Q: The target is cobyrinic acid a,c-diamide synthase (CobB-cbiA) from Nitrososphaerota, and the binder is a 65-residue minibinder.

Target sequence: MKFLDKELKIPRLVVAGVTSGVGKTSITSAIIYGIKKRGYRIQPFKVGPDYIDPSYLSAISGKDAKNLDVWLMGESELLHSFVKNSTSDISVIEGVMGYYDGFGGKTNYASTHHVASLLKSPTILILDASKTARSIAATALGFAKFHRNSRIVGIILNKIGSKKHESMCKQALASLKVSILGSILRNSESLESRHLGLIPVKEQRSLQNKIRKVSREISDSLDIDKIIQICKNVSELPKVQVKKSKTYSYSSGCT

Starting design: MDEERRARAREVARKAAAHAEEFKERYPERSLEELMERIVRRIDYDKLLEEYPEEFEEILEEALR

Predicted structure:
Amino acid sequence: MKFLDKELKIPRLVVAGVTSGVGKTSITSAIIYGIKKRGYRIQPFKVGPDYIDPSYLSAISGKDAKNLDVWLMGESELLHSFVKNSTSDISVIEGVMGYYDGFGGKTNYASTHHVASLLKSPTILILDASKTARSIAATALGFAKFHRNSRIVGIILNKIGSKKHESMCKQALASLKVSILGSILRNSESLESRHLGLIPVKEQRSLQNKIRKVSREISDSLDIDKIIQICKNVSELPKVQVKKSKTYSYSSGCT
Amino acid sequence: MDEERRARAREVARKAAAHAEEFKERYPERSLEELMERIVRRIDYDKLLEEYPEEFEEILEEALR
């Protein structure tokens, strides 16, 4: 029988997007790279049922990524797995789809928001700036206010077209009193998830080199030190008991 | 009694197979068994399913039909 009643303030971060395709994978990899560059070890996680794409996270972190799949695991086992696997200095969780997009599309169930709420985790929200300027503030406000328990503490602007475009977005966001943790130009290299799913990352040196290069370049556009502060400024997790039935003493009656 | 663990093992195998069937469309070069094994490892259920190999094999056979 194992109790996991320590590690109540596990440093942690959820990286979420407003939609699929906003650059979650590339930006999460860059955050991991930047945090590791500061001497921290990272345990990566991925929200939801994508069991292949987390190979990016394993490659950049050097630790096997785990999935946080509420539908399959249930909330109690998800918490247990998170605590059990969070043996590094900081746990970084990559979101799925849009932040509020849950199972079946009708509720927040099994969404990134659901997992972030369960873990009481700060969230950095990635905004796609490619088709908007001032309206990006309406998007950010909507995501911050859609549910009372969201813990969106920072924003990363992706697909910025110019310094003028960046300035317009930052001015619009200023009244929201959120931290802007980085701005990434539209012409930056990105990771294509389909390449990860076809061939294991550990078997392709050129892909591993690309992951590191893209992560380093994007990391230079991020405020990694403030992101680390966010990871460490966390609430206690609920205490987690490992419910292994004492009647399941392994093999005592079965060999 | 191990009936609670056996029921959990069946439930996990069933849900893993459902996810693996969806993944088969995206990753046709990988076997259903390989996909299921990857899923259960990533959520820490690989040892539970190793205790109940018959439940795993039944669900795998149903999914292959």

How does the starting design sit on the target?

A: All the structures and binding outcomes here come from computation, and none is a measurement. On the binder's first helix, R8, V12 and K15 meet the target's helical W71, L72 and M73, while H19 and F23 lie against the target loop around P49 and Y51. From the second helix, R38, I39, R42 and I43 gather around that same Y51. Binder D44, in the following loop, makes polar contacts, and Y45 on the third helix rests on target L72, M73 and E77.

Q: What does Y45V do to the binder?

A: Predicted affinity stays about the same. The tyrosine lies across target L72, M73 and E77, whereas valine only grazes E77. The binder shifts, losing a few contacts elsewhere and bringing its D44 against target K84. The ring seems dispensable in this setting, but the starting design remains the parent sequence.

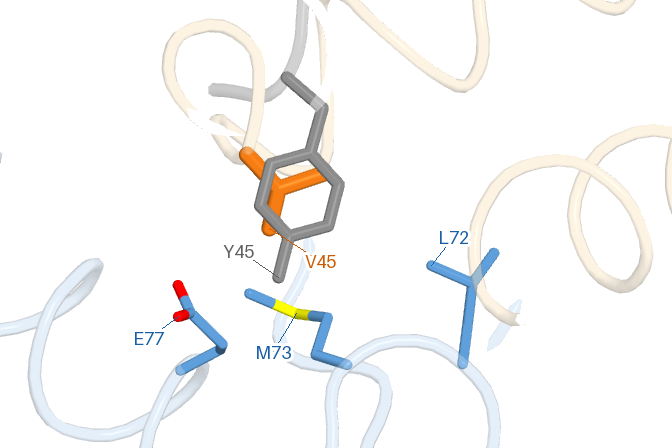
Binder mutation Y45V, with the old side chain in gray, the new one in orange, and target L72, M73 and E77 in blue. Here and below, any dashes link polar atoms that lie close in one sampled model; the text follows the consensus of the predictions, so the two can differ.

Q: And D44Y, next door?

A: Predicted affinity decreases. Binder D44 forms a salt bridge with target K66 and hydrogen bonds with target S81 and N85. The tyrosine design cannot be placed reliably, so its contacts are unknown. A bulky, neutral ring is probably a poor substitute for a small carboxylate among these polar partners.

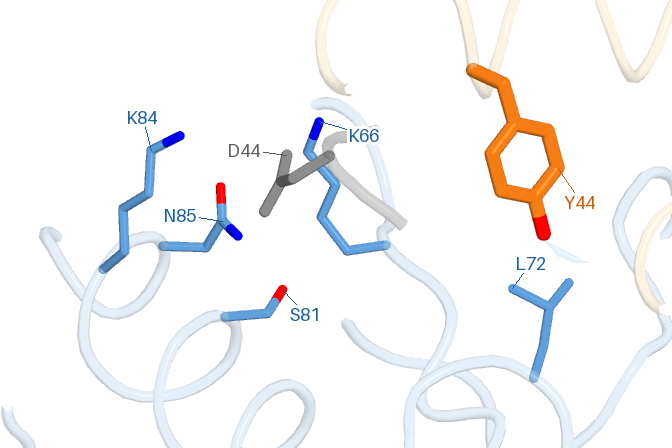
D44Y overlaid on the earlier design's pose, with target K66, S81, K84 and N85.

Q: What about R30Y, in the loop between the binder's first two helices?

A: This mutation increases predicted affinity. The arginine only brushes target G197, L198 and I199, while the tyrosine settles against target I52. An aromatic ring plausibly suits this nonpolar patch better than a flexible, charged side chain. R30Y joins the parent sequence.

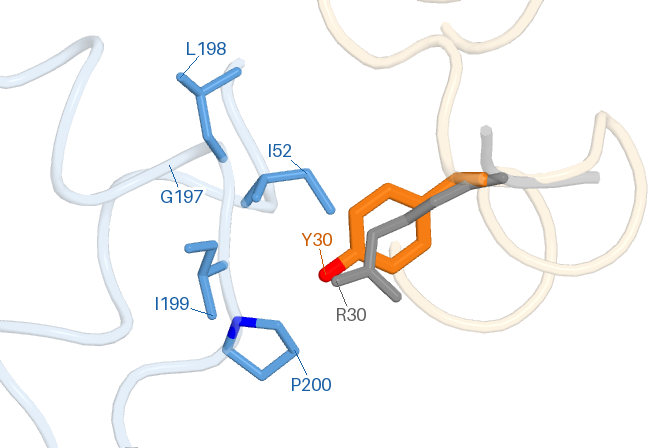
R30Y beside target I52, G197, L198 and I199.

Q: How does K15I, on the first helix, compare with that parent?

A: It brings a large decrease in predicted affinity. Binder K15 lies along target W71 and L72 and donates a hydrogen bond to the W71 backbone. No dependable pose emerges with isoleucine. It is shorter and has no amino group, so the likely problem is the loss of both reach and a polar tip.

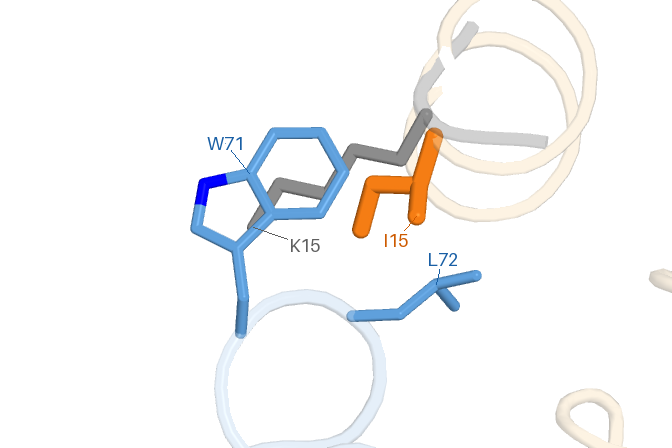
K15I superimposed on the earlier design's pose, with target W71 and L72.

Q: What happens with E29L, back in the loop?

A: Predicted affinity goes down. Glutamate and leucine both touch target L198, so the contacts do not explain the difference. The parent sequence keeps E29.

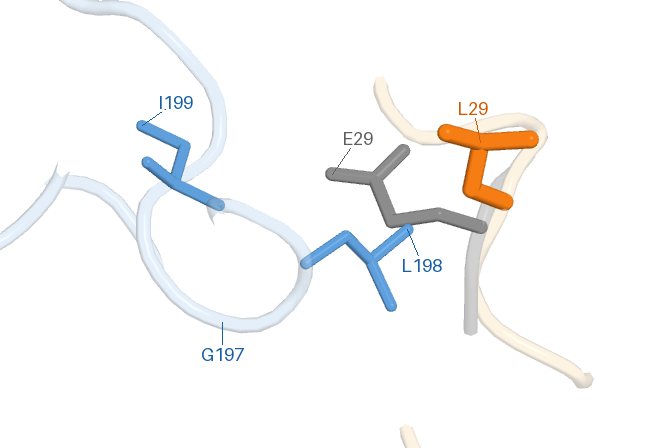
E29L near target G197, L198 and I199.

Q: And F23L, on the first helix?

A: Predicted affinity goes up. In the parent sequence, binder F23 contacts target P49 and D50; leucine meets target Y51 instead. Binder Y27 also gains a contact with target H195. The smaller hydrophobic side chain may fit more comfortably beside Y51. The parent sequence now carries R30Y+F23L.

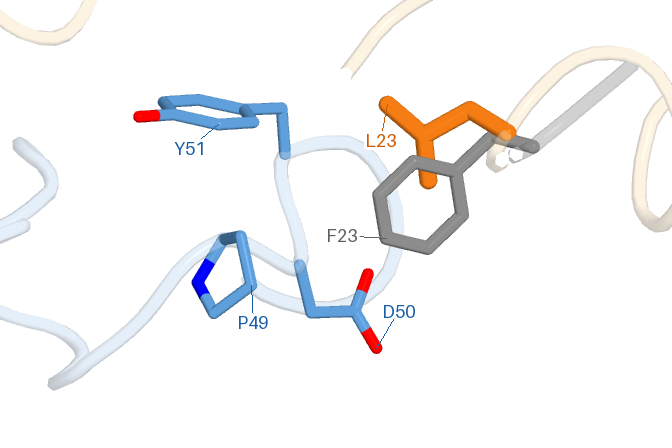
F23L with target P49, D50 and Y51.

Q: On the second helix, what does I39R do?

A: It sharply decreases predicted affinity. Binder I39 sits against the ring of target Y51, and the arginine design has no trustworthy pose to compare. A long, charged side chain is presumably hard to accommodate where a compact, nonpolar one sits.

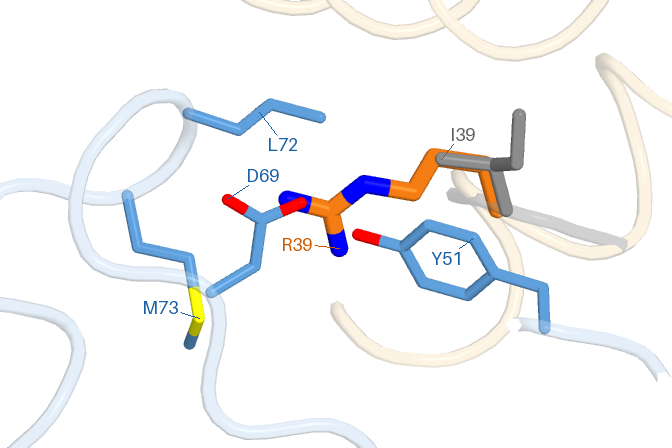
I39R placed on the earlier design's pose, with target Y51, D69, L72 and M73.

Q: How does the design with D44G fare?

A: Its predicted affinity falls steeply. Glycine keeps no consistent contact with the target, giving up the salt bridge to target K66 and the hydrogen bonds to S81 and N85. It may also loosen the binder's loop. Since both glycine and tyrosine do worse than aspartate, excess bulk cannot be the whole explanation at this position.

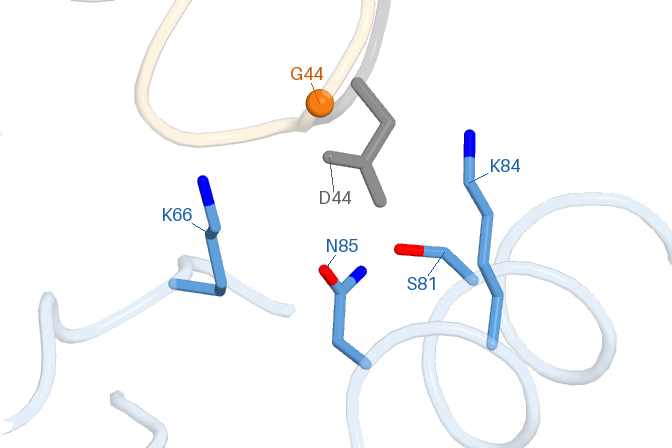
D44G with target K66, S81, K84 and N85.

Q: What about I39L?

A: Predicted affinity decreases greatly. Leucine keeps the contact with target Y51 and adds target L72. Elsewhere, binder R8 gains a hydrogen bond to the L72 backbone, and binder L23 and Y27 reach target D50, while Y27 leaves target H195. These contacts do not account for so large a drop. Together with I39R, it suggests that isoleucine's particular shape matters, so I39 stays.

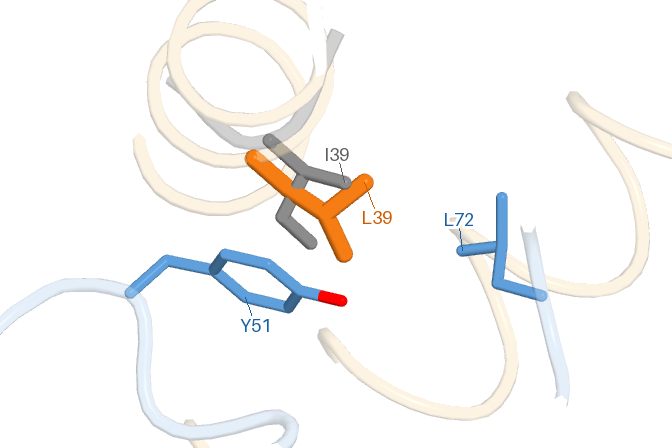
I39L next to target Y51 and L72.

Q: What comes of E29P?

A: The result is a decrease in predicted affinity. Proline touches target L198 as glutamate does, though binder Y27 loses target H195. Leucine and proline both remove a negative charge, so the charge or polarity of E29 may be useful, but that is only an inference.

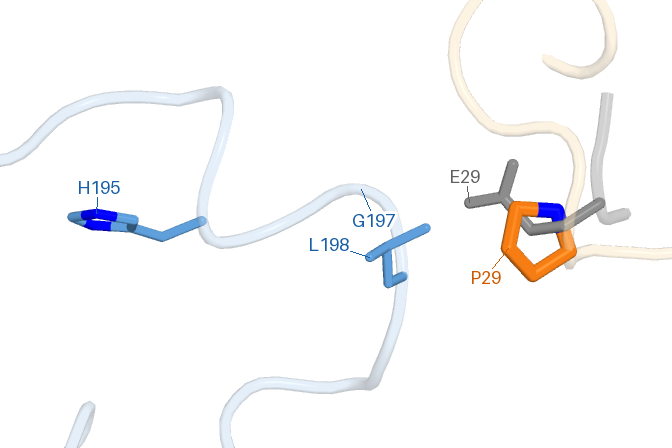
E29P alongside target H195, G197 and L198.

Q: And R42F, on the second helix?

A: Predicted affinity drops by a wide margin. Like arginine, phenylalanine lies against target Y51 and N67 and keeps a backbone-to-backbone hydrogen bond with N67. It adds target P54 but loses the hydrogen bond to the target's A65 backbone. The binder also moves: its R38 gains contacts, while its Y27, E29 and Y30 lose target H195, L198 and I52, respectively. Making room for the rigid ring may pull that loop out of place.

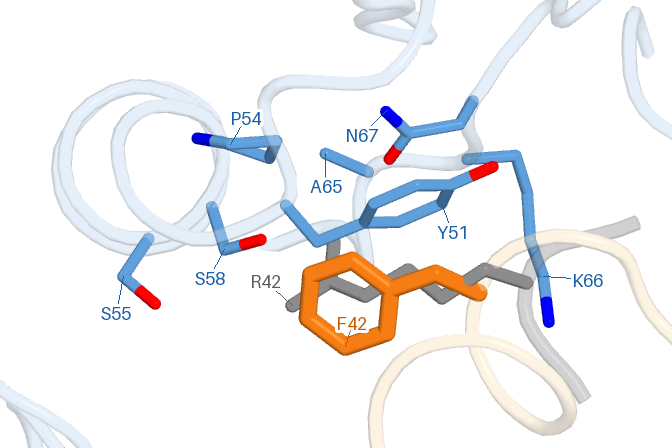
R42F among target Y51, P54, S55, A65 and N67.

Q: What does the neighbouring mutation I43T do?

A: It produces a large increase in predicted affinity. Threonine keeps isoleucine's contacts with target Y51, L72 and M73 and gives up N67. Around it, binder R8 gains a hydrogen bond to the target's L72 backbone, binder D44 nestles against target S81, and binder Y45 hydrogen bonds to target E77, although binder V12 loses L72. The smaller branched side chain may let its neighbours seat better. The parent sequence becomes R30Y+F23L+I43T.

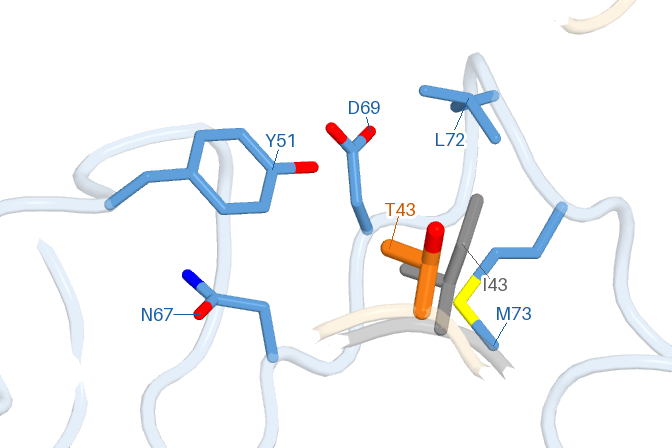
I43T with target Y51, N67, L72 and M73.

Q: On that parent, how does R42D do?

A: Predicted affinity is essentially unchanged. Aspartate retains the contact with target Y51 and the backbone hydrogen bond with target N67, but no longer packs against N67. Binder R38 loses its packing with Y51, as does binder D44 with target S81. Tolerance of a charge reversal suggests that the positive charge is not needed here. The parent sequence keeps R42.

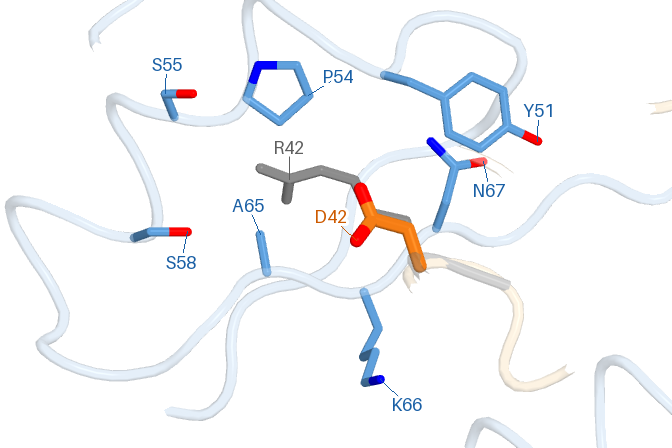
R42D beside target Y51, A65, K66 and N67.

Q: And R42Q?

A: Again, predicted affinity holds about level, and the parent sequence stays as it is. Glutamine touches target Y51 and preserves the backbone pairing with target N67, trading packing on N67 for hydrogen bonds to N67 and the Y51 backbone. The position seems to accept varied polar side chains. Phenylalanine also keeps the backbone pairing, albeit in an earlier parent, so that bond alone appears insufficient.

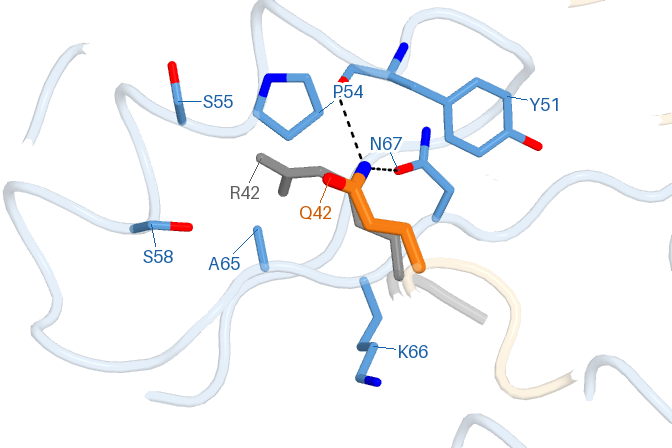
R42Q near target Y51, P54, K66 and N67.

Q: What happens with D44L?

A: Predicted affinity decreases substantially. Leucine still touches target S81, but cannot form aspartate's salt bridge to target K66 or its hydrogen bonds to S81 and N85. The binder repositions, with its Y30 gaining a hydrogen bond to the target's L198 backbone, its R8 losing the bond to target L72, and its Y45 coming off target M73. Leucine is branched much like aspartate, which points to the carboxylate as the important feature.

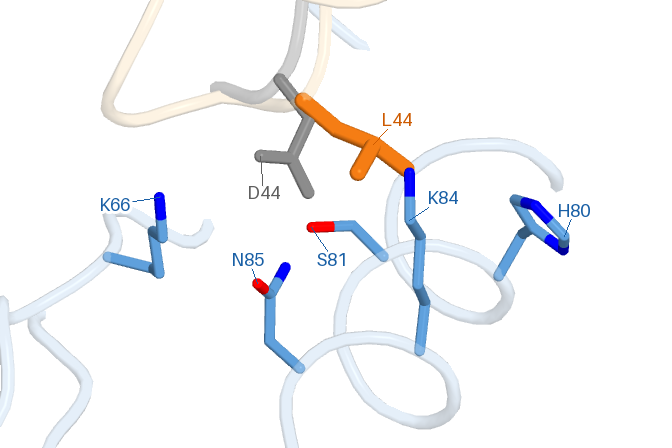
D44L with target K66, S81, K84 and N85.

Q: Which design ranks highest overall?

A: The one carrying R30Y+F23L+I43T. Its predicted affinity is far above that of the starting design, and its interface is modelled with confidence.

Final design: MDEERRARAREVARKAAAHAEELKERYPEYSLEELMERIVRRTDYDKLLEEYPEEFEEILEEALR

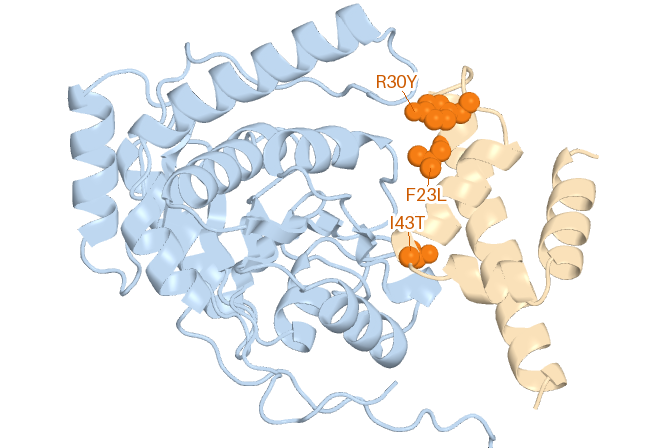
The whole final complex, with the target in pale blue, the binder in pale orange, and the side chains changed by R30Y+F23L+I43T as orange spheres.

Q: So what does this target want from a binder?

A: The predictions favor a close fit around target Y51, supplied by binder H19, L23, R38, I39, R42 and T43. They prefer leucine to phenylalanine at 23, threonine to isoleucine at 43, and isoleucine to either leucine or arginine at 39. Binder position 42 pairs its backbone with target N67 and does about equally well with arginine, aspartate or glutamine.

Around that centre, they favor polar anchors: binder D44 for target K66, S81 and N85, and binder K15 for the backbone of target W71. In the binder's first loop, they prefer tyrosine at 30, against target I52 and L198, with glutamate kept at 29. Binder position 45 looks more forgiving, at least in the starting design.

The changes to avoid, by these predictions, are replacing the binder's K15, E29 or D44 with nonpolar residues, altering the shape or charge of I39, and putting phenylalanine at 42.